# A minibinder for a basic surface of SRP19

A surface crowded with lysine and arginine poses an awkward problem, because its charges are flexible and well hydrated, and a partner must compensate for the water it displaces. The site studied here was such a surface, on the signal recognition particle 19 kDa protein (SRP19) from Euryarchaeota. All structures and binding outcomes below were computed, not measured.

Target sequence: MKKMSIWLSNIDSARSRVEGRKIAKGLAIKDPSLSEISSAAEHLNLDPESAETQYPKDQGKDDRSPGRILVEKKYPKARTMKLICDEIRRIRQTTER

Starting minibinder, 64 residues: GGPPPSDDEFDRLVPRVKAELAALQPLSEDDVEQIEDLLDQAYKFGKSADQIRAFVRERFAALQ

Backbone model:
Amino acid sequence: MKKMSIWLSNIDSARSRVEGRKIAKGLAIKDPSLSEISSAAEHLNLDPESAETQYPKDQGKDDRSPGRILVEKKYPKARTMKLICDEIRRIRQTTER
Amino acid sequence: GGPPPSDDEFDRLVPRVKAELAALQPLSEDDVEQIEDLLDQAYKFGKSADQIRAFVRERFAALQ
């Protein structure tokens, strides 16, 4: 199964489209975290993987790399990002109560 | 001509262009992804709303 990158900027409601947002602002997440994307992707069975494991040849310097999670491409990119954002909202609601 | 759309205007333009193309032919999920990539490309080039619509129609048609 082919993987694709979900960058923090892709789903961040505080970012403009030029700054990297890939879905409508109203569907995006305010201040998303990598752990939230990973947890959402796990719940959606998308086999999430951190960016550090994708770039092993850059060892020692990638723990501060740009924020992205690799996921299986089961759906088109925009649908996947919407599903991830919906799941993050669901998780946040559960965590707050 | 004209200025490029604002971020909010672009968010409203995306579904309209997708609907226009879907009315012309059935769209697979891969087609939709390609259309969205073309929309983002045109917007990043600073095109106006009319230019974005024309660019996407022309480039998507050429890929069929």
């Amino acid at each position: 199964m082919k993987k694709m990158s979900i960058w923090l900027s892709n789903i961040d409601s505080a970012r403009s489209r030029v700054e990297g947002r890939k879905i409508a602002k109203g569907l995006a997440i305010k201040d998303p975290s990598l752990s939230e994307i990973s947890s959402a992707a796990e719940h959606l069975n998308l086999d999430p993987e951190s960016a550090e494991t994708q770039y092993p040849k850059d060892q020692g310097k990638d723990d501060r790399s740009p924020g992205r999670i690799l996921v299986e491409k089961k759906y088109p990119k925009a649908r996947t990002m919407k599903l991830i954002c919906d799941e993050i909202r669901r998780i946040r609601q559960t965590t707050e109560r | 001509g004209g200025p490029p759309p604002s971020d909010d205007e672009f968010d409203r333009l995306v579904p309209r262009v997708k609907a226009e193309l879907a009315a012309l032919q059935p769209l697979s999920e891969d087609d939709v992804e390609q259309i969205e990539d073309l929309l983002d490309q045109a917007y990043k080039f600073g095109k106006s709303a009319d230019q974005i619509r024309a660019f996407v129609r022309e480039r998507f048609a050429a890929l069929q």

The binder's first helix, including positions 7 to 22, faced the target between S16 and K25. Its second helix, including positions 29 to 45, ran from the target's K73–R79 stretch to its R17 and K22. Each step altered the current lead, the best design up to that point, and was ranked against it.

Step 1. E29N and E36D shortened two glutamates, of which E29 had rested on target P76 and paired with R79, while E36 had grazed target A78. Together the changes were predicted to improve binding greatly, and the variant became the current lead. N29 kept P76 but lost the salt bridge, and binder E33 gained packing against target K77. Shorter side chains may have let the helix settle better, though neither change was tested alone.

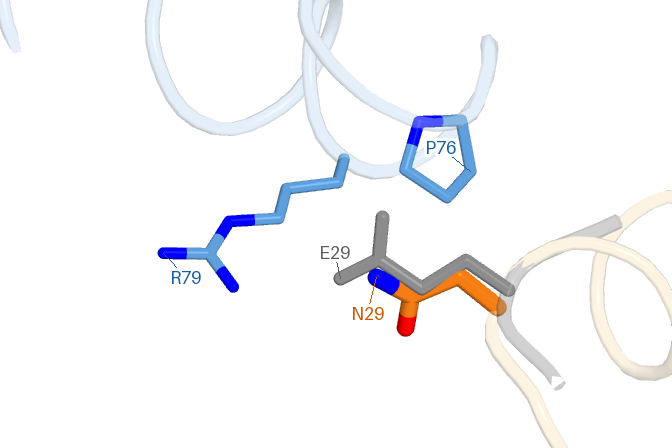
E29N beside target P76 and R79, with the old side chain gray, the new one orange and target residues blue. These views use one predicted model apiece and draw its polar contacts as dashes; the discussion ignores those that don't recur across predictions.

Step 2. N29K put a positive charge where asparagine had met target P76, and D36M removed the acid near target A78. In the model, the pair appeared to leave the binder far worse at binding. No reliable complex emerged, but repulsion from target R79 was a plausible cause.

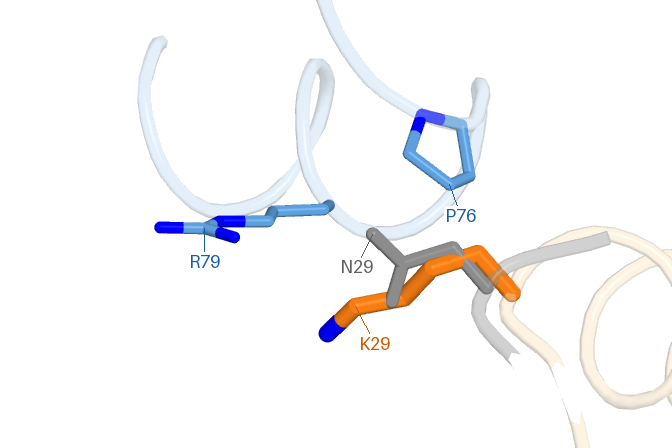
N29K near target P76 and R79.

Step 3. Y43N removed a ring lying against target R17, and K44L removed a positive charge close to target K22. Given these changes, the model expected sharply diminished binding. The binder's placement became uncertain; losing the ring may have outweighed any relief from repulsion.

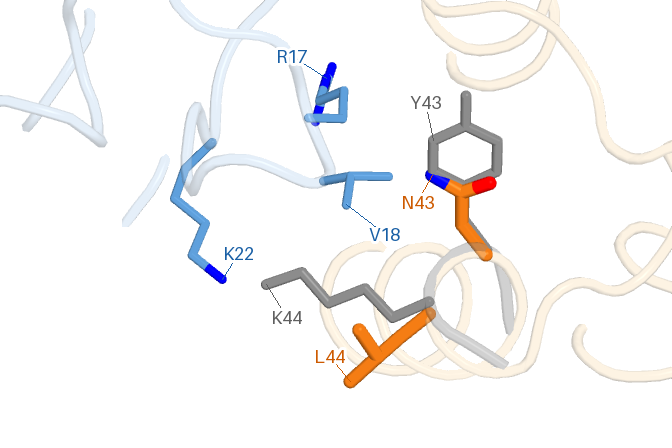
Y43N and K44L overlaid on the earlier pose, with target R17, V18 and K22.

Step 4. A22G altered a residue with no lasting target contact, and N29D charged the one against target P76. The model estimated that binding hardly changed, and neither change was kept. D29 retained P76 and formed a salt bridge to target R79, which suggested that this ion pair was worth little.

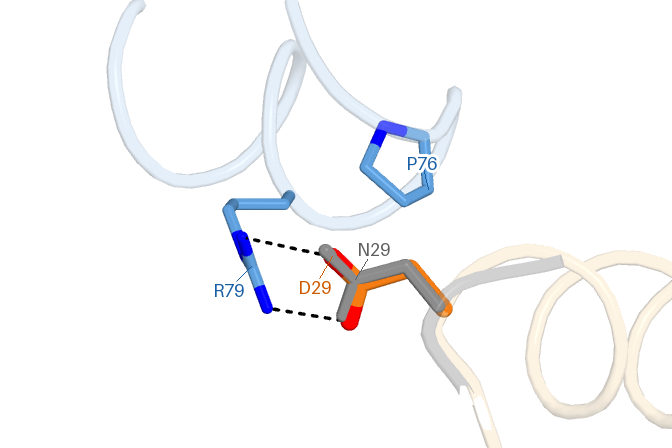
N29D with target P76 and R79.

Step 5. D7W replaced an aspartate that touched target S16, hydrogen-bonded to the R17 backbone and paired with R21. E33Y replaced a glutamate that engaged target K73, P76 and K77. The variant showed greatly reduced predicted binding. It found no dependable position, probably because neither ring could replace a carboxylate's polar bonds.

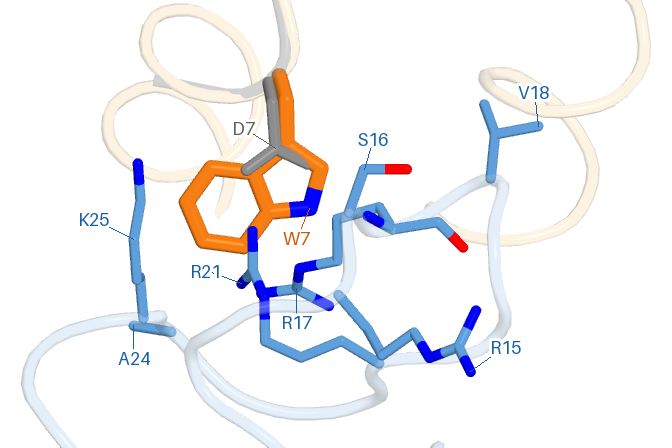
D7W overlaid on the earlier pose, among target R15, S16, R17, V18, R21, A24 and K25.

Step 6. E33P and D40N removed the acids paired with target K73 and K22, respectively. They were predicted to weaken binding severely. The model could not settle on a complex. Besides the lost charges, proline may have distorted the second helix.

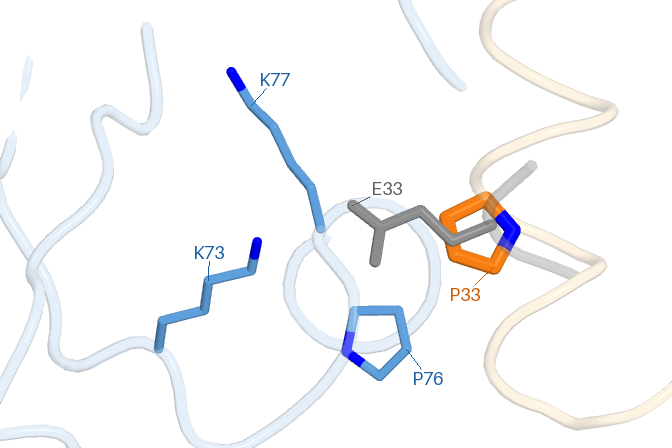
E33P beside target K73, P76 and K77.

Step 7. D8E lengthened the partner of target K25, F10D replaced a ring against target R17, and N29R altered the contact with target P76. The modelled binder appeared far worse at binding. Its position was unresolved, and either the lost ring or a new cation near target R79 could have been responsible.

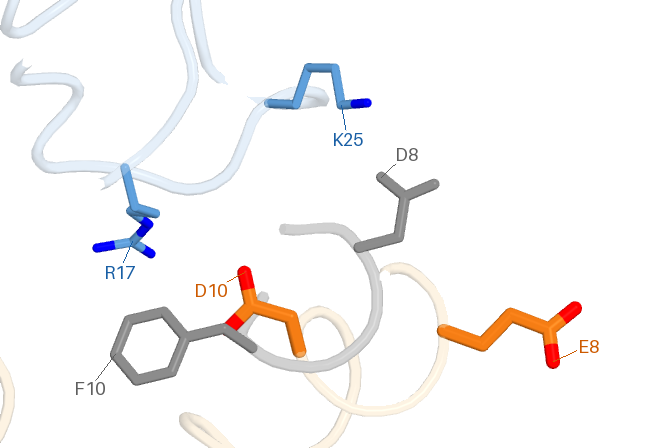
F10D and D8E overlaid on the earlier pose, with target R17 and K25.

Step 8. D7W and F10E replaced the acid paired with target R21 and the ring against target R17. Much weaker binding was expected of this variant. No trustworthy arrangement was found, suggesting that acid and aromatic could not simply trade places.

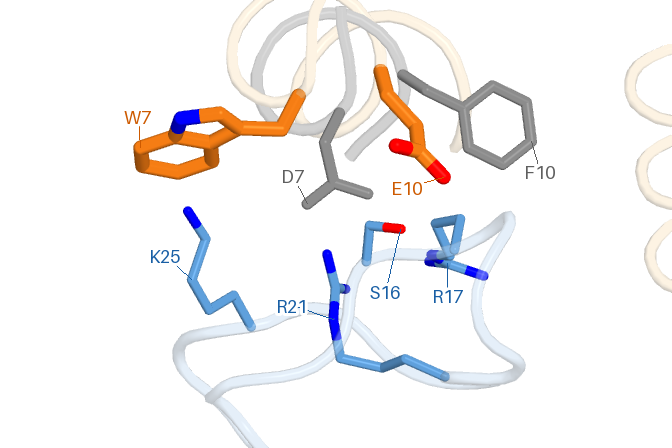
D7W and F10E overlaid on the earlier pose, with target S16, R17, R21 and K25.

Step 9. F10W enlarged the ring against target R17, D37E lengthened an acid with no stable contact in the current lead, and D40T removed the partner of target K22. The model estimated that binding fell steeply. It gave no clear geometry, leaving crowding at position 10 and the lost salt bridge as possible causes.

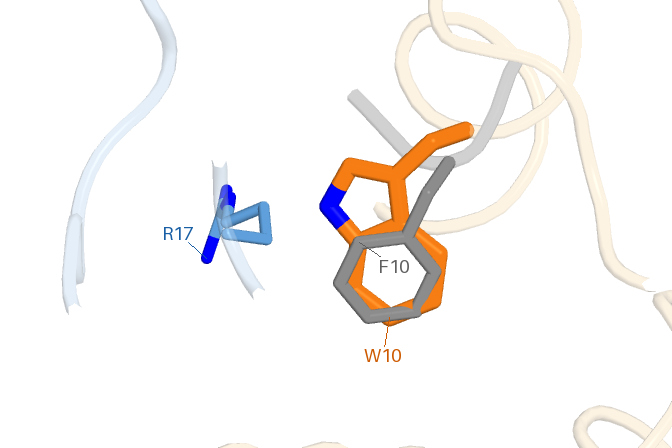
F10W overlaid on the earlier pose, beside target R17.

Step 10. E33D shortened the acid engaging target K73, P76 and K77, while Q34I and D37E altered residues without lasting contacts. The variant showed improved predicted binding and became the current lead. D33 kept the packing, the K73 salt bridge and a hydrogen bond to the K77 backbone, and binder V32 now met P76. The shorter acid may have drawn the helix closer, although the other changes could have contributed.

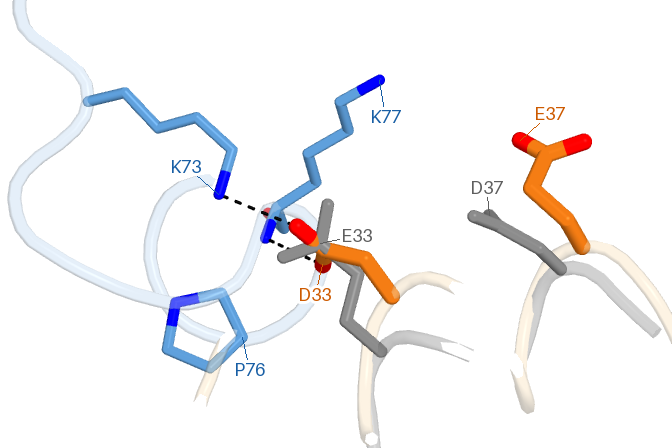
E33D and D37E with target K73, P76 and K77.

Step 11. V32I enlarged the side chain against target P76, and Q41E added an acid at a position without steady contacts. They had essentially no effect on predicted binding and were not retained. I32 still lay against P76, so its extra carbon apparently added little.

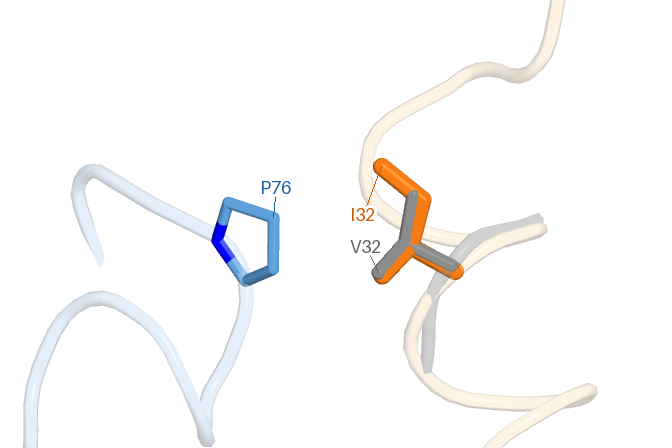
V32I beside target P76.

Step 12. L21V, Q41E and F45Q altered residues that did not consistently touch the target. In the model, the binder appeared about as good at binding as before, and the current lead stood. The new side chains also stayed clear of the target. Binder D30 gained a salt bridge to target K73, without evident net benefit.

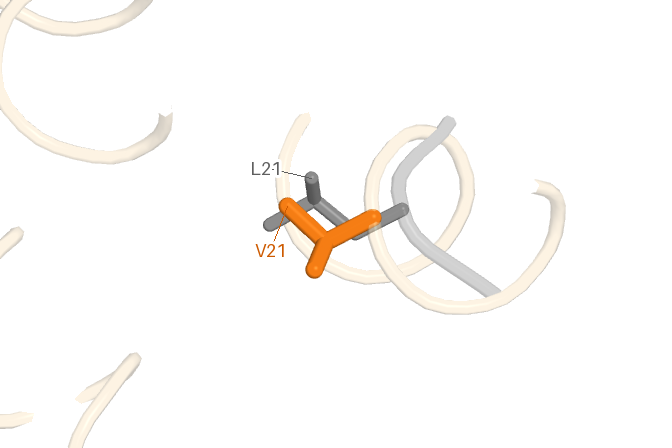
L21V, with no target residue near enough to be drawn.

Step 13. D7T removed the acid paired with target R21, F10V the ring against target R17, and D36S the acid skimming target A78. Given all three, the model expected greatly diminished binding. The binder could not be placed with confidence, perhaps because its first helix had lost both charge and packing surface.

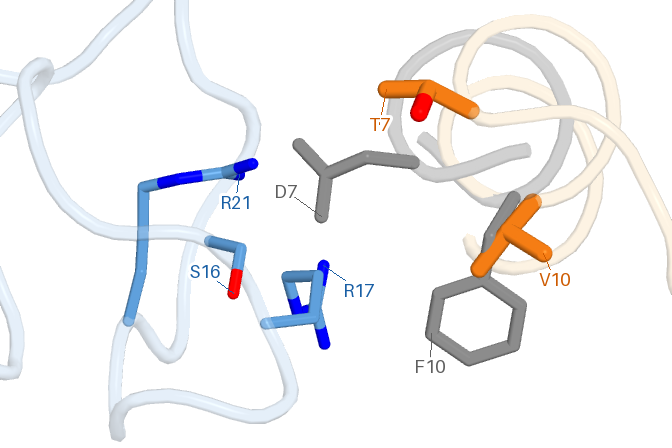
D7T and F10V overlaid on the earlier pose, with target S16, R17 and R21.

Step 14. D36E restored the longer acid at the edge of target A78, and K44R replaced the lysine near target K22. The model estimated that binding diminished greatly. E36 still only brushed A78, and R44 held no steady contact. Binder D7 gained packing against target R17, while binder D8 lost its bridge to target K25. These distant effects hinted at a shift of the whole binder, but the local contacts did not explain the loss.

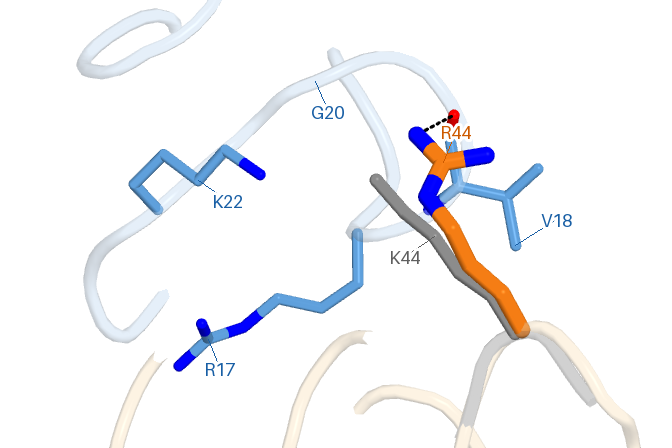
K44R near target R17, V18, G20 and K22.

Step 15. D33E lengthened the acid bound to target K73, P76 and K77, and D40T replaced the partner of target K22. The variant showed much reduced computed binding. E33 kept its polar bonds but no longer packed against K77, and binder V32 left P76. T40 made no lasting contact, and binder K44 was no longer close to K22. The second helix had probably loosened at both ends.

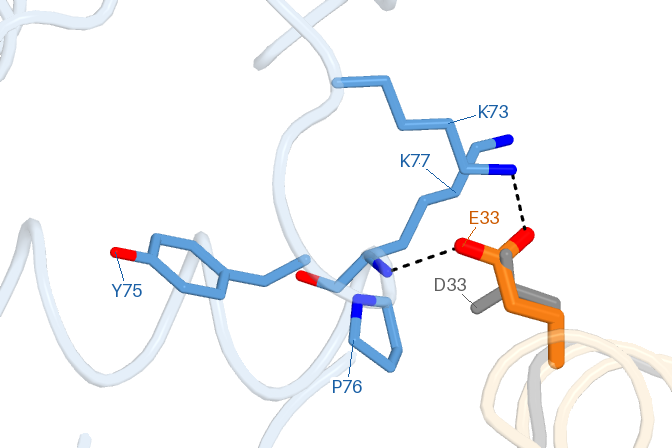
D33E with target K73, Y75, P76 and K77.

Step 16. F10Y added a hydroxyl to the ring against target R17, and V14F enlarged a residue that just reached the same arginine. The changes were predicted to weaken binding sharply. No well-defined complex resulted, possibly because the added bulk crowded R17.

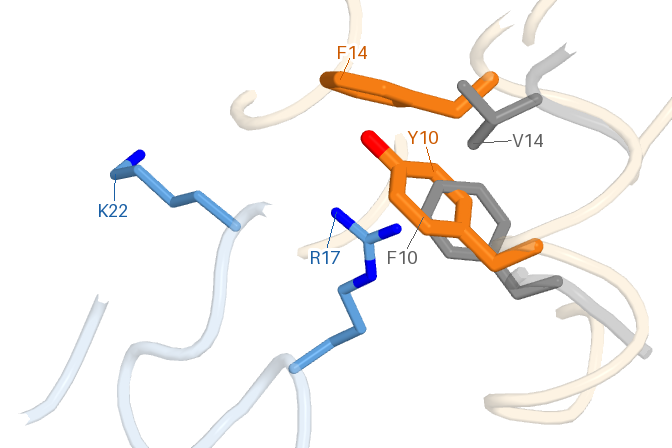
F10Y and V14F near target R17 and K22.

Step 17. D7E lengthened the partner of target R21, V14K altered a marginal contact with target R17, and D40R reversed the charge paired with target K22. In the model, these appeared to leave a far poorer binder. Its orientation was uncertain, and the new cations were probably repelled by the site.

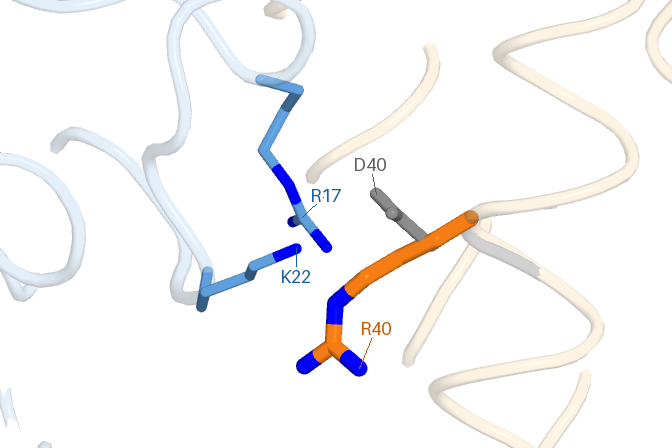
D40R overlaid on the earlier pose, with target R17 and K22.

Step 18. D7E again lengthened the partner of target R21. D11F replaced an aspartate that bridged target R17 and R21, touched A24 and hydrogen-bonded to the K25 backbone. The model expected far weaker binding from this pair. It offered no credible placement, plausibly because phenylalanine could make none of those polar bonds.

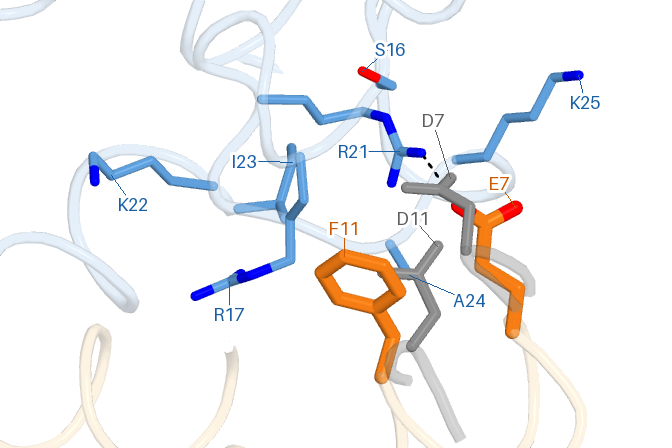
D11F and D7E among target S16, R17, R21, K22, I23, A24 and K25.

Step 19. D40W replaced the acid paired with target K22, and Y43Q the ring lying across target R17 and V18. The model estimated a large fall in binding. The complex was poorly defined, and the likely cost was an ion pair and a packing surface together.

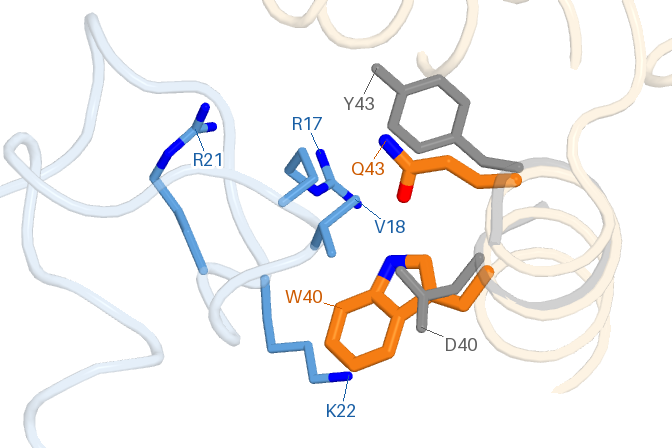
D40W and Y43Q overlaid on the earlier pose, with target R17, V18, R21 and K22.

The best design was that of step 10. It carried E29N, E33D, Q34I, E36D and D37E, ranked far above the start, and had a confidently predicted interface.

Final sequence: GGPPPSDDEFDRLVPRVKAELAALQPLSNDDVDIIDELLDQAYKFGKSADQIRAFVRERFAALQ

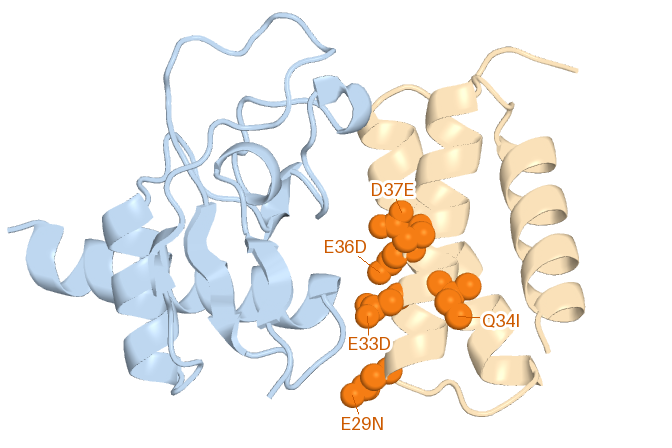
The final complex, with the target pale blue, the binder pale orange and side chains that differ from the start as orange spheres.

Against this target, the predictions favored short acids supported by aromatic packing. On the binder's first helix, D7 and D11 combined salt bridges with hydrogen bonds to the target backbone, and D8 paired with target K25. On the second, D33 engaged target K73 and the K77 backbone, and D40 paired with target K22. Binder F10 and Y43 supplied rings against target R17. Target P76 accepted asparagine or aspartate at binder position 29 and valine or isoleucine at 32. The best designs had aspartate at 36, although its contacts did not show why.

The predictions disfavored variants that removed the anchoring acids, replaced or enlarged the rings, or placed cations at binder positions 14, 29 or 40. Because the changes came in groups, these preferences remained inferences. Extra peripheral salt bridges brought no evident gain, so the placement and reach of each acid appeared to matter more than the total negative charge.